Replacements in a minibinder against a GNAT family N-acetyltransferase

Target sequence: MRLFRAQPRIALAGAEEAAAIAGLYSRAWDRHRGRLDERLIADQTPAAEEVSAWLNGGFEVFTASLEGALAGVVRCSFPTGTCMVDRMAVDPDRHNAGVGRAMAEHAIARARRAGVTKVWVQATPKLEDVVQLYRSLGFRESGHLRAHYWGEDVTLMELPL

Starting binder, 63 residues: SEELEEAFAHPEIREFYYQWLRNYLRRQGKSISELSDEEIREYFRLFVRLNRQYIYYVLYVSQ

Computed backbone of the complex, before any changes:
């Protein structure tokens, strides 16, 4: 029994991590088969080559590690004076370890340093844990798109900075 | 490709694209001034592929 919980370590992803990150997306999204459209799952489980394209520039991709092992990933971009956060995935074997929260907090801190006006995300409401995480961090729903993404609704959530 | 041309013509998408492209090229030791118009269009196709949900949102929802 630990007296203190190990904290996730957040780092900017290196190009050599593309295959491991793609594997994480596959593992994280596998549990949603049968709940979400297979085409949605395919969009959210990029091959290593697509992850490599993110890592080669244009995006800030952060990994979360627990005790030296990859446990999470998230992608950030900065369109027109805002910070968009997407592509969050947490290793299902590491749930309840604060990985998603640590990554989201890191992205918010990064956005504050950039001086942007808000952080925003898109989430399918069936991903209840993701929606609750962002709500707990102060995000508020700013829009709702019905049947927008392979039949799924999309919630737009924002955190003004 | 009609959607690609509409996206490239959109001021907000183009602004984000050029910001993205400058950062993408800088990591490779390049600048936009080194690119032909054809190369700018090839990189735009990559940008769209990597940002499909954002592009769709701007083109069809936020208008």
């Amino acid at each position: 029994m630990r007296l203190f919980r190990a904290q996730p370590r957040i780092a900017l992803a290196g190009a050599e991590e593309a295959a491991a990150i793609a594997g994480l997306y596959s593992r994280a999204w596998d549990r949603h088969r049968g709940r979400l459209d297979e085409r949605l799952i395919a969009d959210q489980t990029p091959a290593a080559e697509e992850v490599s394209a993110w890592l080669n520039g244009g995006f800030e991709v952060f990994t979360a590690s627990l005790e030296g092992a990859l446990a999470g990933v998230v992608r950030c971009s900065f369109p027109t004076g805002t910070c968009m956060v997407d592509r969050m995935a947490v290793d299902p074997d590491r749930h309840n370890a604060g990985v998603g929260r640590a990554m989201a907090e890191h992205a918010i801190a990064r956005a504050r340093r950039a001086g942007v006006t808000k952080v925003w995300v898109q989430a399918t409401p069936k991903l209840e844990d993701v929606v609750q995480l962002y709500r707990s961090l102060g995000f508020r729903e700013s829009g709702h798109l019905r049947a927008h993404y392979w039949g799924e609704d999309v919630t737009l959530m924002e955190l003004p900075l | 490709s009609e959607e690609l041309e509409e996206a490239f013509a959109h001021p907000e998408i183009r602004e984000f694209y050029y910001q993205w492209l400058r950062n993408y090229l800088r990591r490779q030791g390049k600048s936009i001034s080194e690119l032909s118009d054809e190369e700018i269009r090839e990189y735009f196709r990559l940008f769209v592929r990597l940002n499909r949900q954002y592009i769709y949102y701007v083109l069809y929802v936020s208008q």

The structures and binding effects described here, however plausible, are computed and have not been measured.

1. The starting binder is the first reference. This mutant changes F to E at position 16 and R to N at position 27, both in helix 2. F16 rests against target S77, F78 and P79, and R27 hydrogen-bonds to the backbone of target L55. According to the prediction, the pair makes the binder worse at holding the target. No reliable pose emerges. A carboxylate probably suits the largely nonpolar patch poorly, though the two replacements are not separated here.

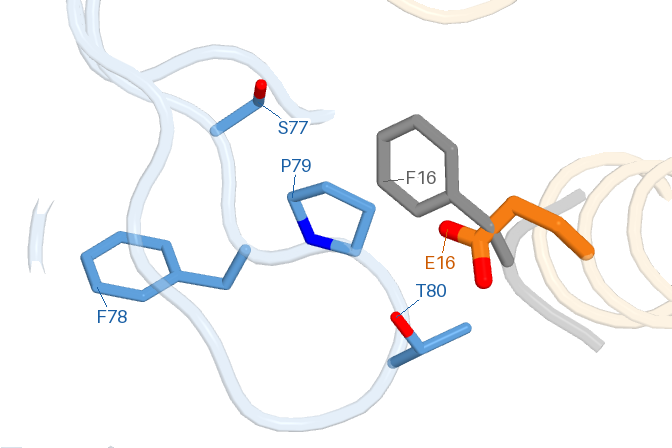
F to E at binder position 16 beside target S77, F78, P79 and T80, with the old side chain gray, the new one orange and target residues blue. In every panel, a dashed line is a polar contact in that particular model; the description keeps to bonds found in a majority of the models.

2. The sole replacement is F to V at position 16, exchanging the ring that lies on target S77, F78 and P79. Binding is expected to decrease relative to the reference. The model cannot place this mutant with confidence. Valine is nonpolar but short and branched, which suggests that the site needs the reach or flat face of phenylalanine as well as its hydrophobicity.

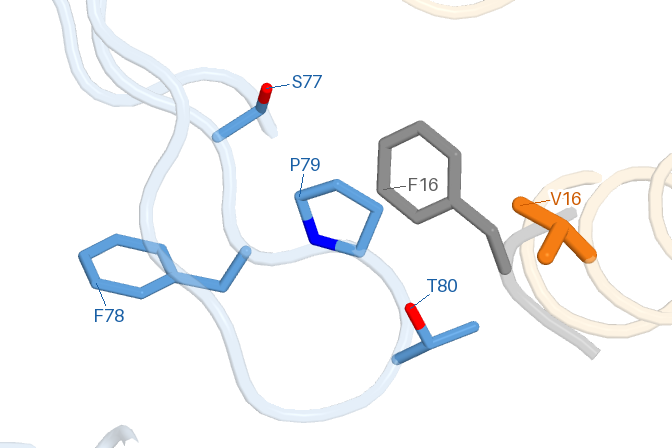
F to V at binder position 16, with target S77, F78, P79 and T80.

3. K to R at position 30 is combined with Q to G at position 53. K30 lies in a loop without lasting target contact, while Q53, in helix 4, leans on target Y149. The predicted verdict is an equivalent binder, and the reference stands. The Q53 side chain may contribute little at this stage, but the mutant's pose is too uncertain to establish that.

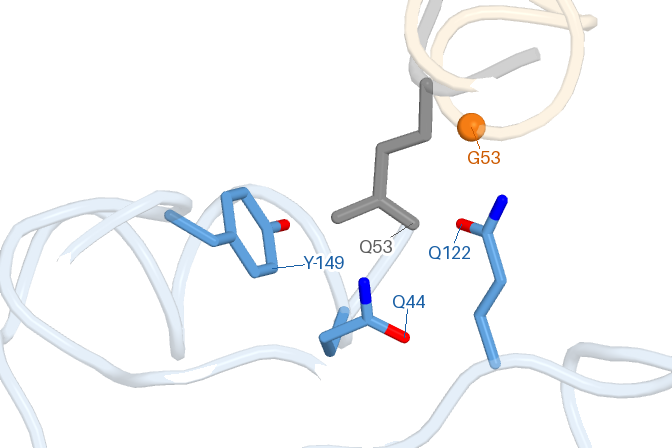
Q to G at binder position 53, with target Q44, Q122 and Y149.

4. The replacements are E to R at position 12, L to K at position 50 and Y to I at position 57. E12 grazes target T80, and Y57 meets target L156. L50, in helix 3, nestles among target E50, A53, W54 and F59, with its backbone hydrogen-bonded to target R75. The computed effect is to reduce binding. No trustworthy pose is found. Placing a charge in the mostly hydrophobic surroundings of L50 is a plausible cause, although either other replacement could contribute.

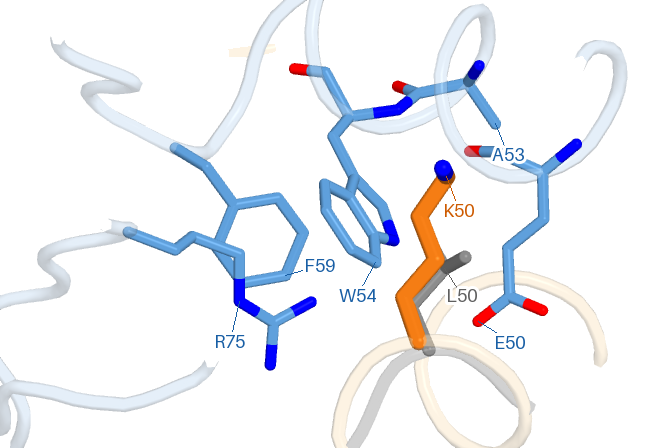
L to K at binder position 50, laid onto the reference pose, with target E50, A53, W54, F59 and R75.

5. This mutant carries F to Y at position 8 and R to P at position 52. F8, in helix 1, has no persistent contact, and R52, at the start of helix 4, forms a salt bridge with target D43. Of the two designs, the better predicted binder is the mutant, which becomes the reference. Y8 remains off the interface, and P52 sits against D43. Binder L50 gains a backbone hydrogen bond to target R87, N51 a hydrogen bond to target R75, and Q53 a contact with target Q122. Meanwhile F16 leaves target F78, and R27 loses its bond to target L55. Proline is well tolerated at the start of a helix and may stiffen this junction usefully, but its effect is not isolated from that of Y8.

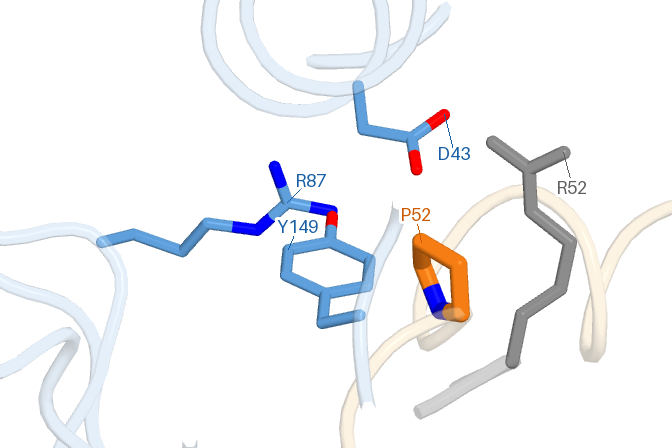
R to P at binder position 52, with target D43, R87 and Y149.

6. R to K at position 49 alters a helix 3 residue that forms a salt bridge with target E50. The prediction is that the binder holds the target less well. Its placement becomes uncertain. Since lysine keeps the positive charge, the length or hydrogen-bonding geometry of arginine may be what matters in this reference.

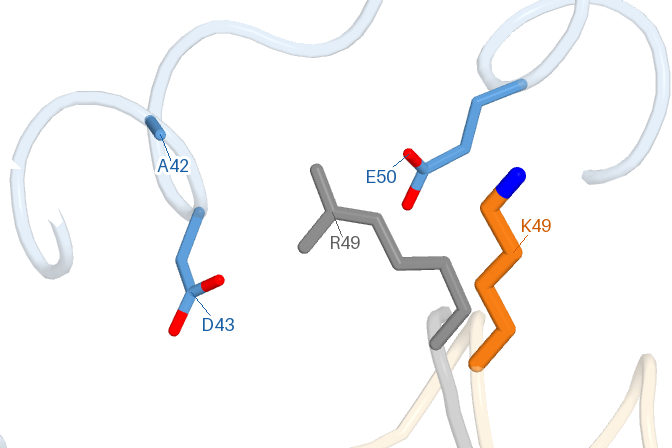
R to K at binder position 49, with target A42, D43 and E50.

7. The replacement is Y to R at position 56, in helix 4. Y56 lies against target H148 and Y149, and its backbone hydrogen-bonds to H148. Binding is expected to increase greatly, and this mutant becomes the reference. R56 lies against the same loop residues, and binder Y54 gains contact with target P79. Lost are the backbone bonds from binder positions 56 and 57 to H148, the R49 salt bridge and the P52 contact with target D43. Arginine can stack its flat, charged end on aromatic rings, which may suit this loop, but the contacts alone do not explain so large a gain.

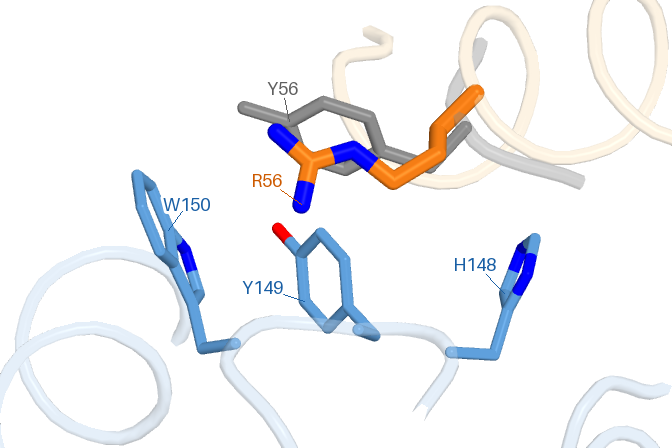
Y to R at binder position 56, with target H148, Y149 and W150.

8. S to E at position 33 changes a loop residue with no regular target contact. The computed verdict is a comparable binder, so S33 is retained. E33 also stays clear of the target, presumably leaving the added charge in solvent.

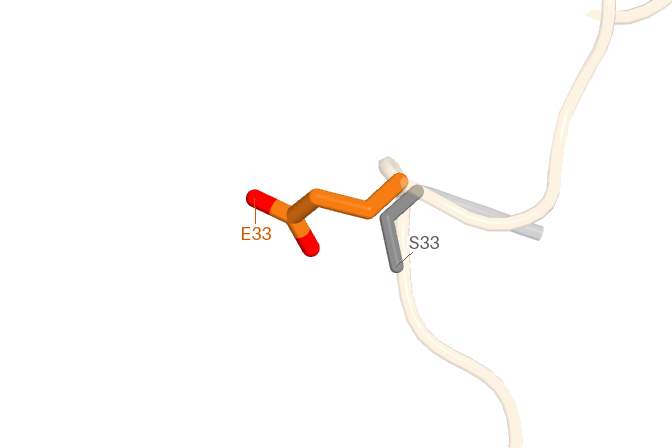
S to E at binder position 33, with no target residue near enough to be drawn.

9. R to N at position 27 now appears alone, in a reference where R27 rests on target N56. The predicted effect on binding is essentially nothing, and R27 stays. N27 hydrogen-bonds to the backbone of N56, apparently trading one modest contact for another. This points to position 16 as the problem in mutant 1, although the reference has since changed.

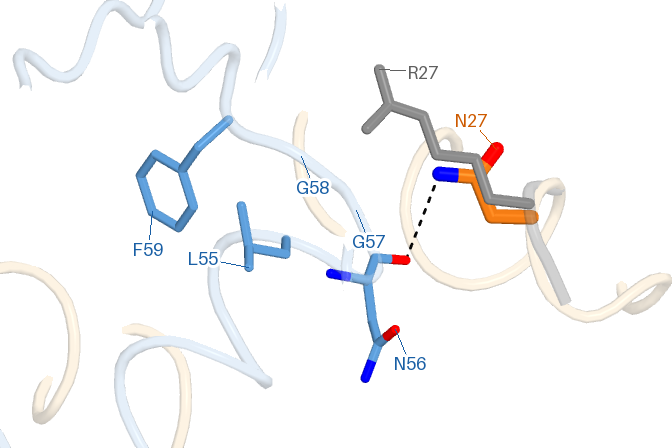
R to N at binder position 27, with target L55, N56, G57, G58 and F59.

10. F to H at position 16 accompanies R to T at position 27. F16 covers target S77 and P79, and R27 touches target N56. Between mutant and reference, the prediction favors the reference by a wide margin. H16 keeps P79 but loses S77, whereas T27 keeps N56 and adds a hydrogen bond to its backbone. Given the tolerance at position 27 in mutant 9, the smaller, more polar ring at position 16 is the likelier cause.

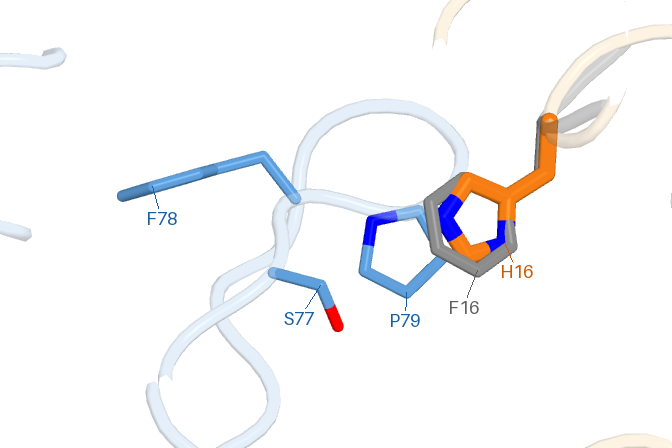
F to H at binder position 16, with target S77, F78 and P79.

11. This mutant has F to K at position 16, N to E at position 51 and Y to L at position 54. F16 contacts target S77 and P79. N51, in the loop before helix 4, lies on target F59 and hydrogen-bonds to target R75. Y54 fits against target P79, M84 and W120. According to the prediction, these replacements make the binder much worse at holding the target. No dependable pose results. Removing aromatic rings from both sides of P79 may undo the central packing, but no single replacement can be blamed.

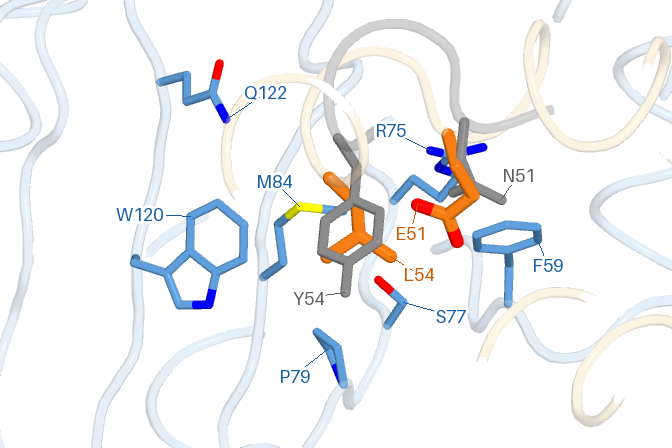
Y to L at binder position 54 and N to E at position 51, with target F59, R75, S77, P79, M84, W120 and Q122.

12. L to H at position 50 exchanges the side chain lodged among target E50, A53, W54 and F59. Binding is expected to fall below that of the reference. H50 keeps W54 and F59, hydrogen-bonds to W54, and makes backbone bonds to target R75 and R87, but it loses E50 and A53. The new polar bonding apparently does not compensate for leucine's nonpolar fit, a reading consistent with mutant 4.

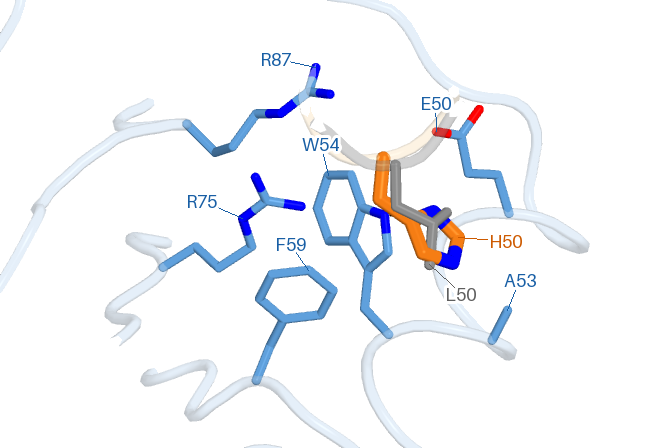
L to H at binder position 50, with target E50, A53, W54, F59, R75 and R87.

13. The replacements are R to Y at position 49, Y to S at position 54 and Y to I at position 60. R49 now only brushes target E50, Y54 contacts target P79, M84 and W120, and Y60, in helix 4, lies on target L145 and H148. The predicted verdict is a severely impaired binder. The complex cannot be modelled reliably. Serine would leave most of the Y54 site empty, a likely cost that cannot be separated from the other changes.

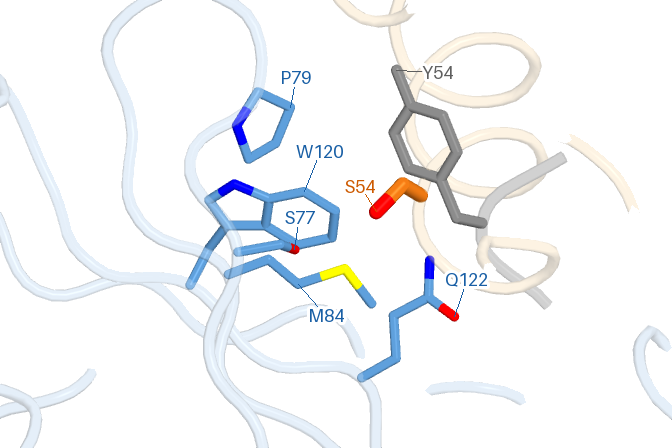
Y to S at binder position 54, with target S77, P79, M84, W120 and Q122.

14. Q to M at position 53 is paired with Y to G at position 57. Q53 touches target Q122 and Y149, while Y57 spans target W120, Q122, L145 and L156 on the strands. In the model, the effect is to weaken binding. M53 adds contacts with target A123 and V154, but G57 offers only a backbone hydrogen bond to target H148. Binder R56 also bonds to H148 through its backbone, P52 regains target D43, and Y54 loses target P79. Losing the broad tyrosine surface, with glycine perhaps loosening the helix, probably outweighs the additions.

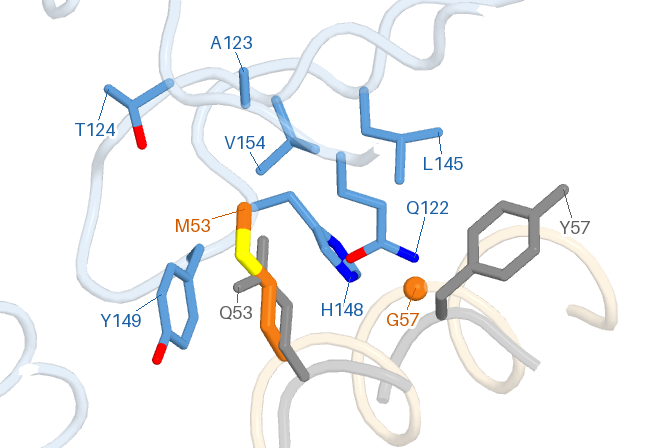
Q to M at binder position 53 and Y to G at position 57, with target Q122, A123, T124, L145, H148, Y149 and V154.

15. Helix 4 receives Q to D at position 53, Y to F at position 54 and R to Q at position 56. Q53 meets target Q122 and Y149, Y54 meets target P79, M84 and W120, and R56 meets target H148 and Y149. Of the two designs, the reference is predicted to bind far better. The mutant has no well-defined pose. Giving up the arginine that helped in mutant 7 may be costly, though the new acid or the missing tyrosine hydroxyl could also matter.

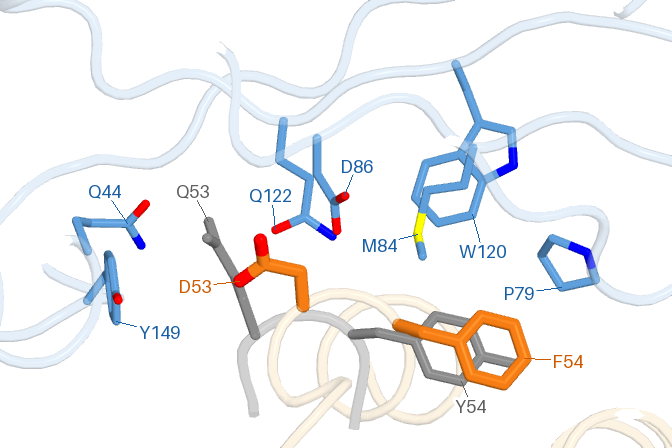
Y to F at binder position 54 and Q to D at position 53, with target Q44, P79, M84, D86, W120, Q122 and Y149.

16. This mutant combines E to R at position 6, W to F at position 20 and N to A at position 23. E6, in helix 1, makes no stable contact. In helix 2, W20 lies on target G58 and F59, and N23 skims G58. The prediction is that the binder holds the target better, and all three replacements enter the reference. R6 stays off the interface, F20 contacts target G57 and F59, and A23 settles on G57. Binder F16 gains target F59 and M84, and Y24 gains target A53, while L50 loses F59. Smaller side chains may let helix 2 approach the glycines more closely, but credit cannot be assigned to any one replacement.

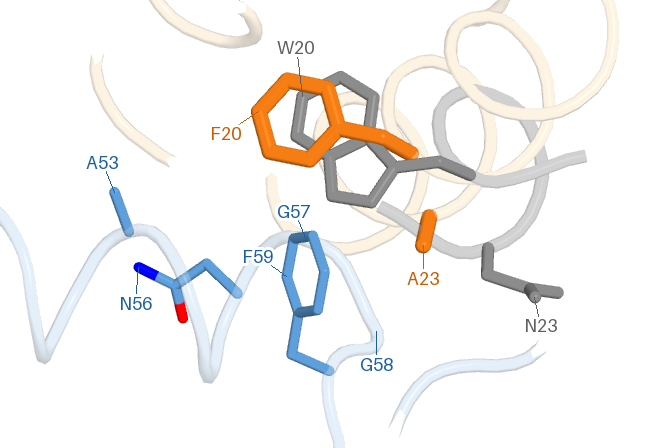
W to F at binder position 20 and N to A at position 23, with target A53, N56, G57, G58 and F59.

17. The replacements are F to L at position 16, R to F at position 27 and Q to E at position 53. F16 now touches target F59, S77, P79 and M84, R27 touches target N56, and Q53 touches target Q122 and Y149. Binding is expected to drop sharply relative to the reference. No convincing pose is obtained. The result fits a need for phenylalanine at position 16, and an acid at position 53 also featured in mutant 15, but neither cause is isolated.

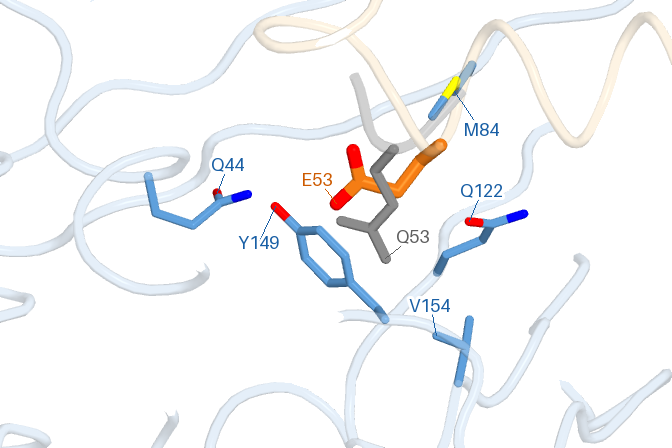
Q to E at binder position 53, with target Q44, M84, Q122, Y149 and V154.

18. E to Q at position 15 comes with N to A at position 51. E15, in helix 2, is in marginal contact with target T80, while N51 lies on target F59 and hydrogen-bonds to target R75. The computed verdict is an impaired binder. Q15 rests on T80, but A51 scarcely reaches R75 and leaves F59. Binder L50 regains F59, while F16 loses target M84 and P52 loses target D43. The missing asparagine hydrogen bond and packing are the more likely explanation.

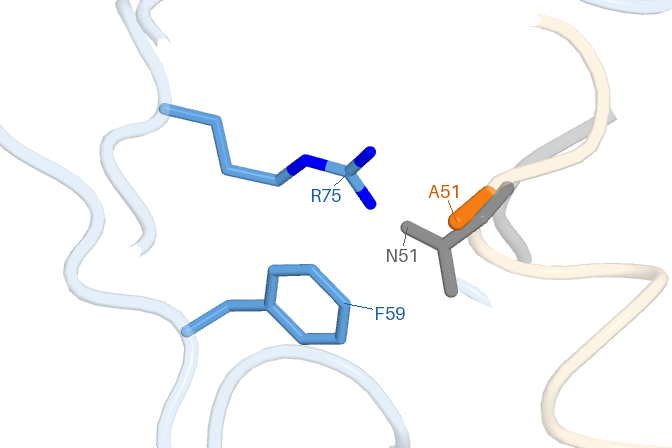
N to A at binder position 51, with target F59 and R75.

19. F to W at position 20 restores the original residue where F20 contacts target G57 and F59. The predicted effect on binding is negligible, and F20 is retained. W20 lies on target G58 and F59, and binder L50 regains F59. F16 loses target F59 and M84, and A23 loses G57. Either ring seems acceptable, so the gain in mutant 16 may owe more to A23 or R6, and need not depend on the contacts lost here.

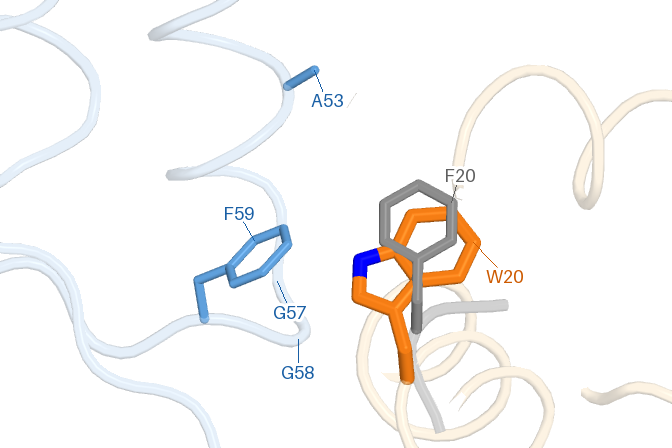
F to W at binder position 20, with target A53, G57, G58 and F59.

The best design overall is mutant 16, which carries R6, Y8, F20, A23, P52 and R56. It is predicted to bind far better than the starting binder, and its interface is modelled with confidence.

Final sequence: SEELERAYAHPEIREFYYQFLRAYLRRQGKSISELSDEEIREYFRLFVRLNPQYIRYVLYVSQ

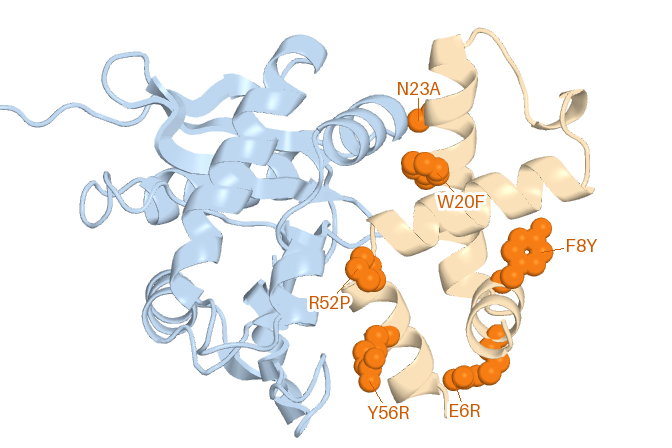
The whole final complex, with the target pale blue, the binder pale orange and side chains that differ from the start shown as orange spheres.

For this target, the predictions favor a largely aromatic and nonpolar interface spread over binder helices 2, 3 and 4. The clearest preferences, each supported by a single replacement, are phenylalanine at position 16 against target S77 and P79, leucine at position 50 beside target A53 and W54, and arginine at position 56 along target H148 and Y149. Arginine is also preferred to lysine at position 49, although its salt bridge does not persist.

Evidence from combined replacements favors tyrosine at position 54 over target P79, M84 and W120, tyrosine at position 57 across the target strands, and asparagine at position 51 to bond with target R75. Proline at position 52 and alanine at position 23 belong to mutants with improved predicted binding. Position 20 accepts phenylalanine or tryptophan, position 27 accepts arginine or asparagine, and position 33 accepts serine or glutamate.

The predictions argue against shrinking the rings at positions 16, 54 and 57, against polar or charged residues at positions 16 and 50 and, less certainly, against acids at position 53. They give no support for trading well-fitted nonpolar packing for an extra hydrogen bond.